Q: One loop arginine on the target, a bacterial DUF6984 domain-containing protein, meets both chains of this antibody Fv.

Target: MIRLQPLPIYREPAAHERKLMDLLVAPDFPGVEQIREQLRSCNVREIDDEGSLGLQIQSAVTASVITRVPVELYAPDMDGFDVHVLLHVVDGICQEIEIYKDAPGPIRKLPERWNYFVPSSGGSNP

Starting Fv: VH: EVQLVQSGAEVKKPGESLKISCKGSGYDADDYSLGWVRQMPGKGLEWMGIINPVASATRYSPSFQGQVTISADKSITTAYLQWSSLKASDTAMYYCARRPQLDARDYFDLWGQGTLVTVSS VL: DIVMTQTPLSSPVTLGQPASISCRSSQSLGYGRRITYLSWLQQRPGQPPRLLIYEVSNRASGVPDRFSGSGAGTDFTLKISRVEAEDVGVYYCMQTLESPSTFGGGTKVEIK

The predicted pose of the binder on its target:
Amino acid sequence: MIRLQPLPIYREPAAHERKLMDLLVAPDFPGVEQIREQLRSCNVREIDDEGSLGLQIQSAVTASVITRVPVELYAPDMDGFDVHVLLHVVDGICQEIEIYKDAPGPIRKLPERWNYFVPSSGGSNP
Amino acid sequence: EVQLVQSGAEVKKPGESLKISCKGSGYDADDYSLGWVRQMPGKGLEWMGIINPVASATRYSPSFQGQVTISADKSITTAYLQWSSLKASDTAMYYCARRPQLDARDYFDLWGQGTLVTVSS
Amino acid sequence: DIVMTQTPLSSPVTLGQPASISCRSSQSLGYGRRITYLSWLQQRPGQPPRLLIYEVSNRASGVPDRFSGSGAGTDFTLKISRVEAEDVGVYYCMQTLESPSTFGGGTKVEIK
């Protein structure tokens, strides 16, 4: 009889997940350099059916962010309802990339172009 | 069984050092941070700080920055709270509590039994 | 720091009657669409704090359904529909939205 091994709860980010991470750190905001370093070598786990990711950060570097969600991406899905991507940073460590849609129902196609919001910075928009 | 077990009560004199512990069991240490909370006699709860054991990152409340040291030994799922020189005003009950660290949910779901520290001459 | 203000300070209640505890935060505790970072803790006499309610209204495992939480934004309420002897203790609201996490001053529930 073969006993099951514990399943890993972490994996390397997929290509589309890496693209979201790159987009989240593209704006300038307090702590972004440290966040970039944290995300460079992180592992992820799936949280929900909308693509939200729990983050395992292996870097000892902490980010001096001014708020829990220092950056948000948003853009309309194919049906016109916005999809939101929020980076949660807790005690200086990235903990989740939250993805949700403003309406019930699945995200039909993840947007390729995003608007972003950076709290308390006056909304720099490159 | 999932639990946090703290070290026993301490009676100390001002100026002495002290290190108290909080050992977790029954869960994956990589999924939780461990925090420390002070309750002075007859008073409410005060968050002191927290340690993320994977990153070995600590965060202190400004009121406790420089006053205590929080550390961890991930291999035994144990967090520590340490004073280099105790004061009578450190007399209090000290609790540890755990918090998830791999998602946006943020609450302290499990608490230790407490460690009473008494500092008197 | 986010200031958490609880009322009343003391709530003497006749056994079997309801109790209601209010908590107000100095800023909104909601972020994103799904999470409001407000918890309620119970501390029975001589015992450690225990998680009672998380995310405003979700009962923690093993918490009886006579406990309910509600609220949004900056105003939150814990209700006990029928107070029992074992419910004596101090109740705290707690925010975990921003560091440092902060607690309300506590509300003592006691049987009169």
């Amino acid at each position: 009889m073969i006993r099951l091994q514990p399943l890993p709860i972490y994996r390397e980010p997929a290509a589309h997940e890496r693209k979201l991470m790159d987009l989240l750190v593209a704006p300038d905001f307090p702590g972004v350099e440290q966040i970039r370093e944290q995300l460079r070598s992180c592992n992820v786990r799936e949280i929900d059916d909308e693509g939200s990711l729990g983050l395992q950060i292996q870097s000892a570097v902490t980010a001096s962010v001014i708020t829990r969600v220092p950056v948000e991406l948003y853009a309309p899905d194919m049906d016109g309802f916005d999809v939101h991507v929020l980076l949660h940073v807790v005690d200086g460590i990235c903990q989740e990339i939250e993805i949700y849609k403003d309406a019930p129902g699945p995200i039909r196609k993840l947007p390729e172009r995003w608007n972003y919001f950076v709290p308390s910075s006056g909304g720099s928009n490159p | 069984e999932v639990q946090l077990v703290q070290s026993g009560a301490e009676v100390k004199k001002p100026g002495e050092s002290l290190k108290i512990s909080c050992k977790g069991s029954g869960y994956d240490a990589d999924d939780y941070s461990l925090g420390w909370v002070r309750q002075m006699p007859g008073k409410g709860l005060e968050w002191m700080g927290i340690i993320n054991p994977v990153a070995s990152a600590t965060r202190y409340s400004p009121s406790f920055q420089g006053q205590v040291t929080i550390s961890a030994d991930k291999s035994i799922t144990t967090a520590y709270l340490q004073w280099s020189s105790l004061k009578a005003s450190d007399t209090a009950m000290y609790y540890c509590a755990r918090r998830p660290q791999l998602d946006a949910r943020d609450y302290f779901d499990l608490w230790g039994q407490g460690t009473l520290v008494t500092v008197s001459s | 720091d986010i200031v958490m203000t609880q009322t009343p300070l003391s709530s003497p209640v006749t056994l079997g009657q309801p109790a209601s505890i209010s908590c107000r935060s100095s800023q909104s505790l909601g972020y994103g669409r799904r999470i409001t970072y407000l918890s309620w803790l119970q501390q029975r006499p001589g015992q450690p704090p225990r998680l009672l309610i998380y995310e405003v209204s979700n009962r923690a495992s093993g918490v009886p359904d006579r406990f309910s939480g509600s609220g949004a934004g900056t105003d939150f309420t814990l209700k006990i529909s029928r107070v029992e002897a074992e419910d004596v203790g101090v109740y705290y609201c707690m925010q975990t939205l921003e560091s440092p996490s902060t607690f309300g001053g506590g509300t003592k529930v006691e049987i009169k």

How should I read the mutants?

A: Structures and outcomes alike are computed, with the predicted interface assessed and nothing measured. H: and L: mark the antibody's heavy and light chains, each numbered sequentially. Unprefixed residues, like that arginine, Arg68, are the target's.

Q: H:Arg99 forms a salt bridge with Asp91, while L:Tyr31 rests on Val69 and hydrogen-bonds to its backbone. Is H:Arg99→Phe/L:Tyr31→Ala a gain, a loss or neutral for binding?

A: Predicted neutral, so the start remains the working design. The phenylalanine lies against Val90, and the alanine hardly reaches the target. New packing may offset the lost contacts.

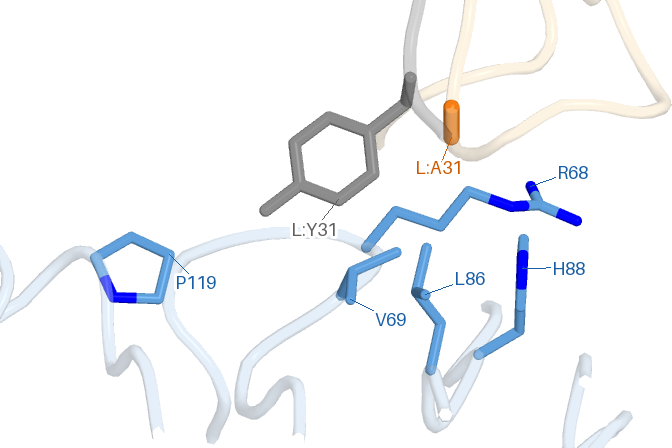
L:Tyr31→Ala near Arg68, Val69 and His88, with the old side chain gray, the new one orange and target residues blue. Only one of the repeated predictions is pictured each time, with dashes for its possible hydrogen bonds; the description keeps to bonds found in a majority of the models.

Q: Would H:Arg99→Leu alone, replacing that partner of Asp91, compromise the hold?

A: Unlikely; the modelled hold stays about the same, and the mutation is dropped. Leucine only grazes Asp91, while H:Gln101 gains a hydrogen bond to Gln95. This salt bridge seems dispensable.

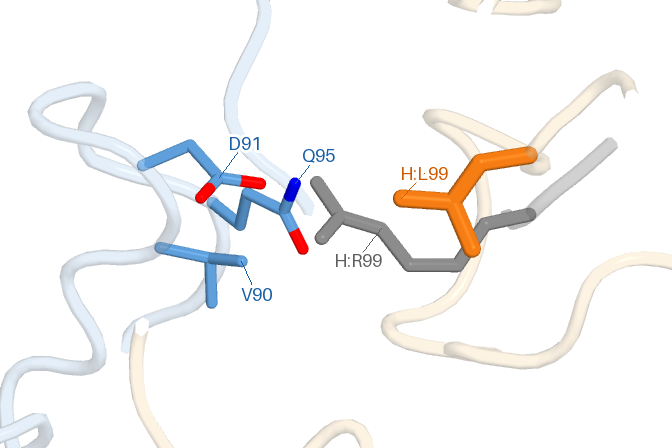
H:Arg99→Leu near Val90, Asp91 and Gln95.

Q: H:Ile50 sits against Asp91. Does H:Ile50→Val sort as stronger, weaker or no change?

A: Essentially no change is predicted, so isoleucine stays. Valine makes the same contact, suggesting that the extra carbon adds little.

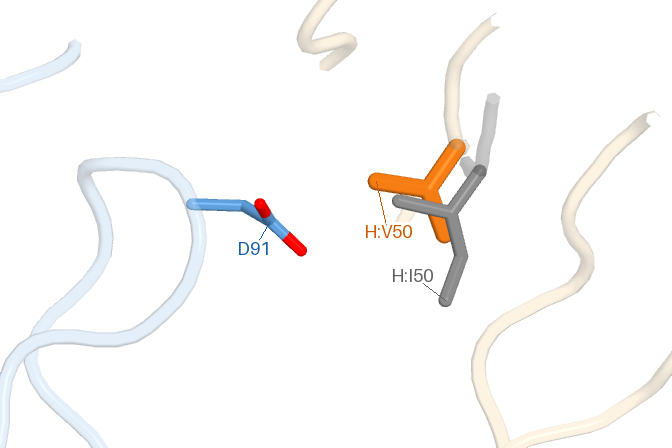
H:Ile50→Val beside Asp91.

Q: L:Tyr31→Arg replaces the ring that touches Val69 and bonds to its backbone. Is binding diminished?

A: No, predicted binding is enhanced, and this becomes the working design. Arginine lies along Val69 and Leu86 and forms a salt bridge with Glu72. Its hydrocarbon stem and charged tip probably suit this hydrophobic patch bordered by an acid.

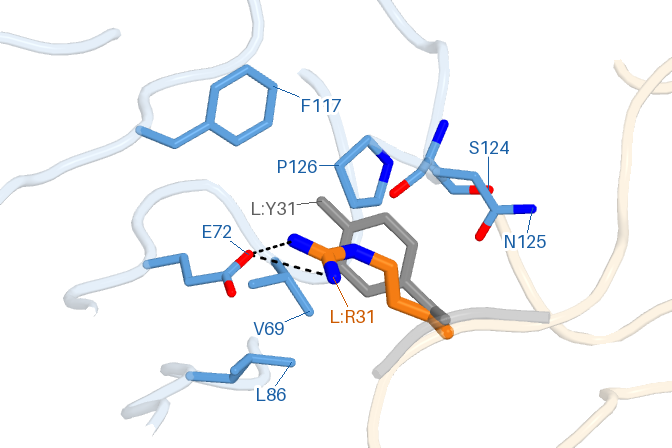
L:Tyr31→Arg near Val69, Glu72 and Leu86.

Q: H:Gln101 brushes Gln95, and H:Asp106 pairs with Arg68. True or false: H:Gln101→Arg/H:Asp106→Asn would favor binding.

A: False; computed binding is far weaker, and neither is kept. H:Arg101 bonds to Gln95 through its backbone, while H:Asn106 hydrogen-bonds to Arg68 and Gln95 and touches Val90. Losing a salt bridge while adding positive charge may hurt, but the two mutations' effects cannot be separated.

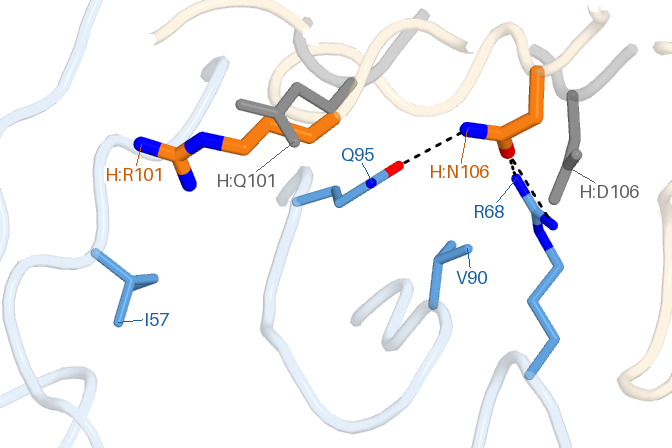
H:Gln101→Arg/H:Asp106→Asn near Arg68, Val90 and Gln95.

Q: H:Val54 skims Ile57. L:Arg33 leans on Tyr100, its backbone bonded to Glu98. What would you expect from H:Val54→Pro/L:Arg33→Lys?

A: Expect stronger binding, probably; both are carried forward. Proline scarcely meets Ala60, while lysine preserves the arginine's contacts and adds a hydrogen bond to the Lys101 backbone. That bond may help, as may new packing of H:Asp103 against Ile47, though neither mutation is tried alone.

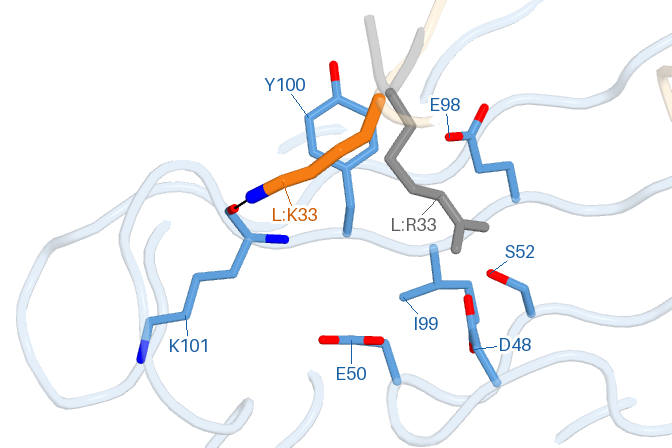
L:Arg33→Lys near Glu98, Tyr100 and Lys101.

Q: L:Lys33 now engages Glu98, Tyr100 and Lys101, while L:Ser99 has no consistent partner. How would you label L:Lys33→Leu/L:Ser99→Tyr: gain, loss or neutral?

A: A large predicted loss, so it is discarded. The antibody shifts, with leucine against Val69 and tyrosine contacting Val65, Ile66 and Asp91. These additions apparently cannot repay losing the lysine's contacts and the packing of L:Arg31 against Val69.

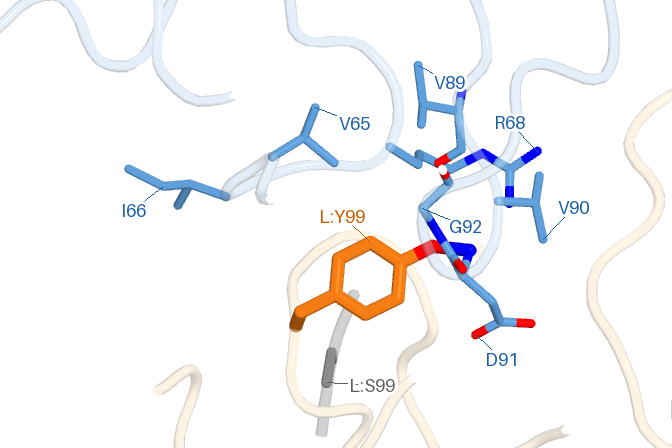
L:Ser99→Tyr near Val65, Ile66 and Asp91.

Q: H:Arg59 bonds to the Val65 backbone, L:Arg31 pairs with Glu72, and L:Arg34 with Glu96. Would H:Arg59→Gln/L:Arg31→Ser/L:Arg34→Lys compromise the hold?

A: Yes, the modelled hold weakens, so all three arginines stay. In a shifted pose, glutamine meets Asp91, serine makes only glancing contact, and lysine finds no lasting partner. Losing both light-chain salt bridges is a plausible cause.

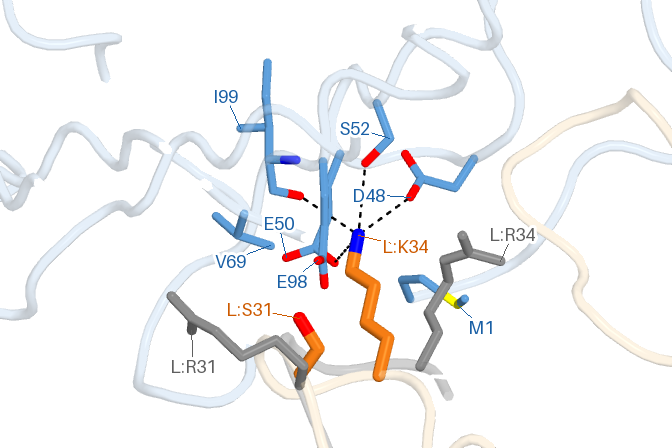
L:Arg31→Ser/L:Arg34→Lys with Asp48, Val69 and Glu98.

Q: L:Arg31→Tyr restores the original residue where arginine spans Val69, Leu86 and Glu72. Stronger binder, weaker binder or no change?

A: A much weaker binder is predicted, and arginine is retained. Tyrosine still covers Val69 and Leu86, but the Glu72 bridge disappears and the pose moves. This single mutation suggests that packing cannot substitute for the charge.

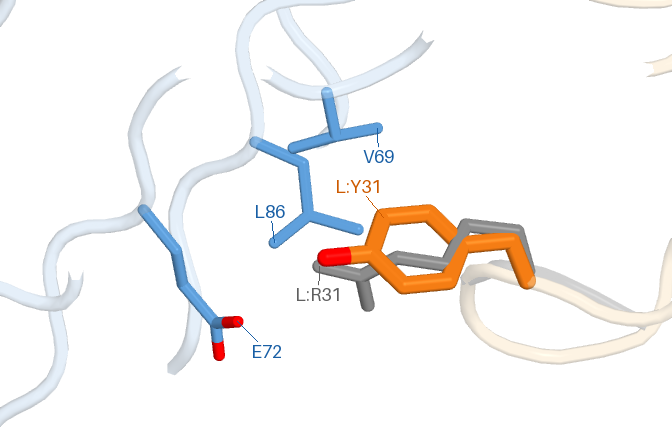
L:Arg31→Tyr near Val69, Glu72 and Leu86.

Q: H:Leu102 grazes Arg45 and Gln95, L:Lys33 contacts Glu98, Tyr100 and Lys101, and L:Tyr37 rests against Arg68. Is binding diminished in H:Leu102→Asp/L:Lys33→Asn/L:Tyr37→Phe?

A: Yes, diminished in the prediction, so the working design stands. Aspartate pairs with Arg45, but H:Asp103 loses its own bridge there as the pose shifts. Phenylalanine stays against Arg68, and asparagine keeps the lysine's contacts except Lys101. The lost bonds may outweigh the new ones.

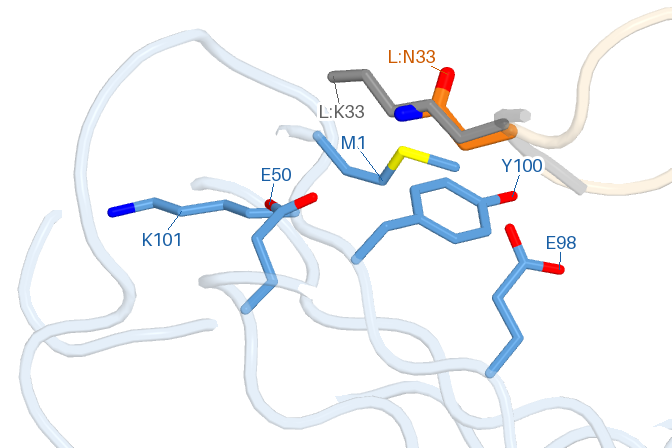
L:Lys33→Asn near Glu98, Tyr100 and Lys101.

Q: L:Arg31 and L:Arg34 bridge to Glu72 and Glu96, respectively. True or false: L:Arg31→Leu/L:Arg34→His would favor binding.

A: False; it is predicted to disfavor binding strongly, and both arginines remain. The pose changes, leaving leucine against Arg68, Val69 and His88, and histidine without a stable contact. Hydrophobic packing seems a poor exchange for pairing with the two glutamates.

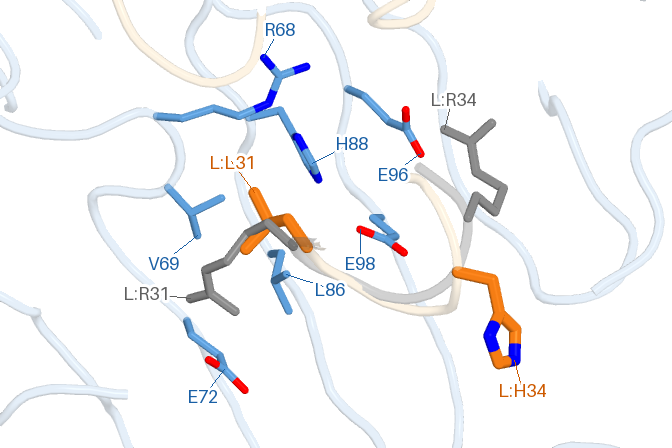
L:Arg31→Leu/L:Arg34→His with Val69, Glu72, His88 and Glu96.

Q: H:Asp103 bridges to Arg45 and touches Ile47 and the like-charged Glu96, while L:Arg31 holds Val69, Leu86 and Glu72. What would you expect from H:Asp103→Tyr/L:Arg31→Ile?

A: Expect weaker binding, so the mutant is set aside. The antibody resettles, with tyrosine against Arg3 and Ile47, hydrogen-bonded to Ile47 and Glu96, and isoleucine against Arg68 and Val69. Relieving the repulsion probably does not make up for losing these positions' salt bridges.

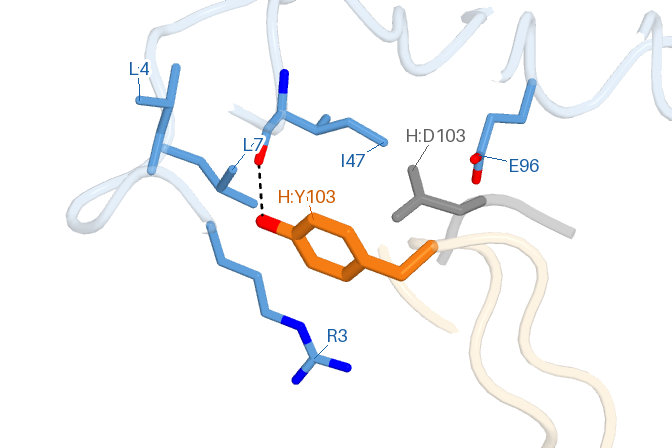
H:Asp103→Tyr near Arg3, Ile47 and Glu96, with the old binder laid onto the new pose.

Q: L:Gly32 skims Leu86, Glu98 and Tyr100, L:Arg34 pairs with Glu96, and L:Glu98 hydrogen-bonds to Thr67 and the Arg68 backbone. Is L:Gly32→Asp/L:Arg34→Lys/L:Glu98→Ala a gain, a loss or neutral?

A: A large computed loss, and none is kept. The modelled complex is too uncertain for its contacts to explain why. Placing an acid near the target's Glu98 or removing the L:Glu98 hydrogen bonds could hurt, but that is conjecture.

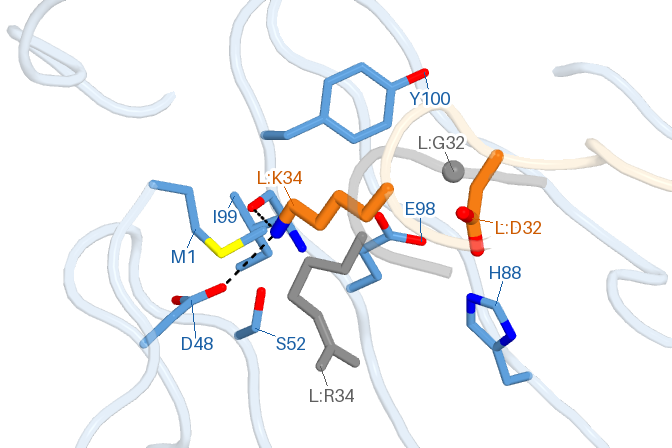
L:Gly32→Asp/L:Arg34→Lys with the target's Asp48, Glu98 and Tyr100.

Q: H:Pro54 just reaches Ala60, H:Arg99 pairs with Asp91, and H:Asp106 with Arg68. Would H:Pro54→Phe/H:Arg99→Phe/H:Asp106→Asn compromise the hold?

A: Unlikely; the predicted hold tightens, making this the working design. In a shifted pose, H:Phe54 rests on Gln58 and Ser59, while H:Phe99 and H:Asn106 both meet Val90. The asparagine also hydrogen-bonds to Arg68 and Gln95. Together, these contacts seem to outweigh the lost salt bridges. No mutation earns the credit alone: H:Phe99 also appears in a neutral mutant and H:Asn106 in a much poorer one, so context probably matters.

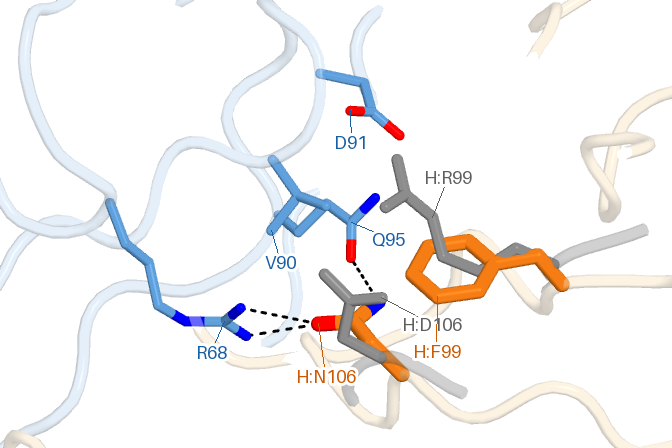
H:Arg99→Phe/H:Asp106→Asn near Arg68, Val90, Asp91 and Gln95.

Q: Which design comes out best overall?

A: That one, predicted to bind far better than the start. It carries H:Val54→Phe/H:Arg99→Phe/H:Asp106→Asn/L:Tyr31→Arg/L:Arg33→Lys.

Final Fv: VH: EVQLVQSGAEVKKPGESLKISCKGSGYDADDYSLGWVRQMPGKGLEWMGIINPFASATRYSPSFQGQVTISADKSITTAYLQWSSLKASDTAMYYCARFPQLDARNYFDLWGQGTLVTVSS VL: DIVMTQTPLSSPVTLGQPASISCRSSQSLGRGKRITYLSWLQQRPGQPPRLLIYEVSNRASGVPDRFSGSGAGTDFTLKISRVEAEDVGVYYCMQTLESPSTFGGGTKVEIK

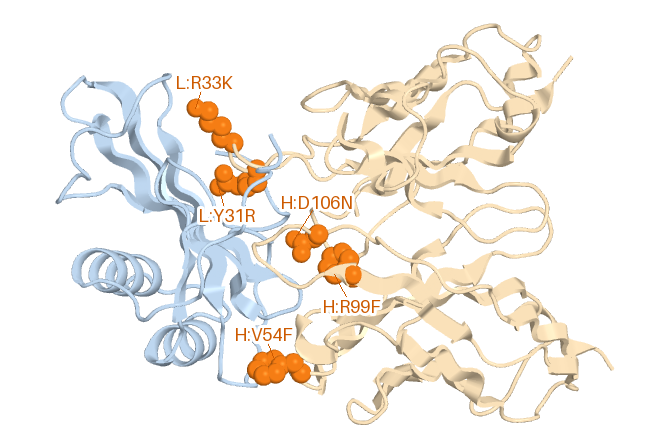
The final complex, with the target pale blue, the binder pale orange and side chains that differ from the start as orange spheres.

Q: What does this target want from a binder?

A: The predictions favor a positively charged first light-chain loop. The clearest case is L:Arg31, long enough to cross Val69 and Leu86 and pair with Glu72. Combined mutations also support L:Arg34 facing Glu96 and L:Lys33 reaching Tyr100 and the Lys101 backbone. At the center, Arg68 is surrounded by hydrogen bonds from L:Tyr37, L:Glu98, H:Asn106 and the backbones of H:Ala104 and L:Leu97.

On the heavy chain, they favor the acid H:Asp103 opposite Arg45 and, as a set, aromatic H:Phe54 and H:Phe99 with neutral, polar H:Asn106. The salt bridge from H:Arg99 appears replaceable. They disfavor uncharged replacements for L:Arg31, and combinations that give up the light chain's polar contacts, even when new packing appears in return.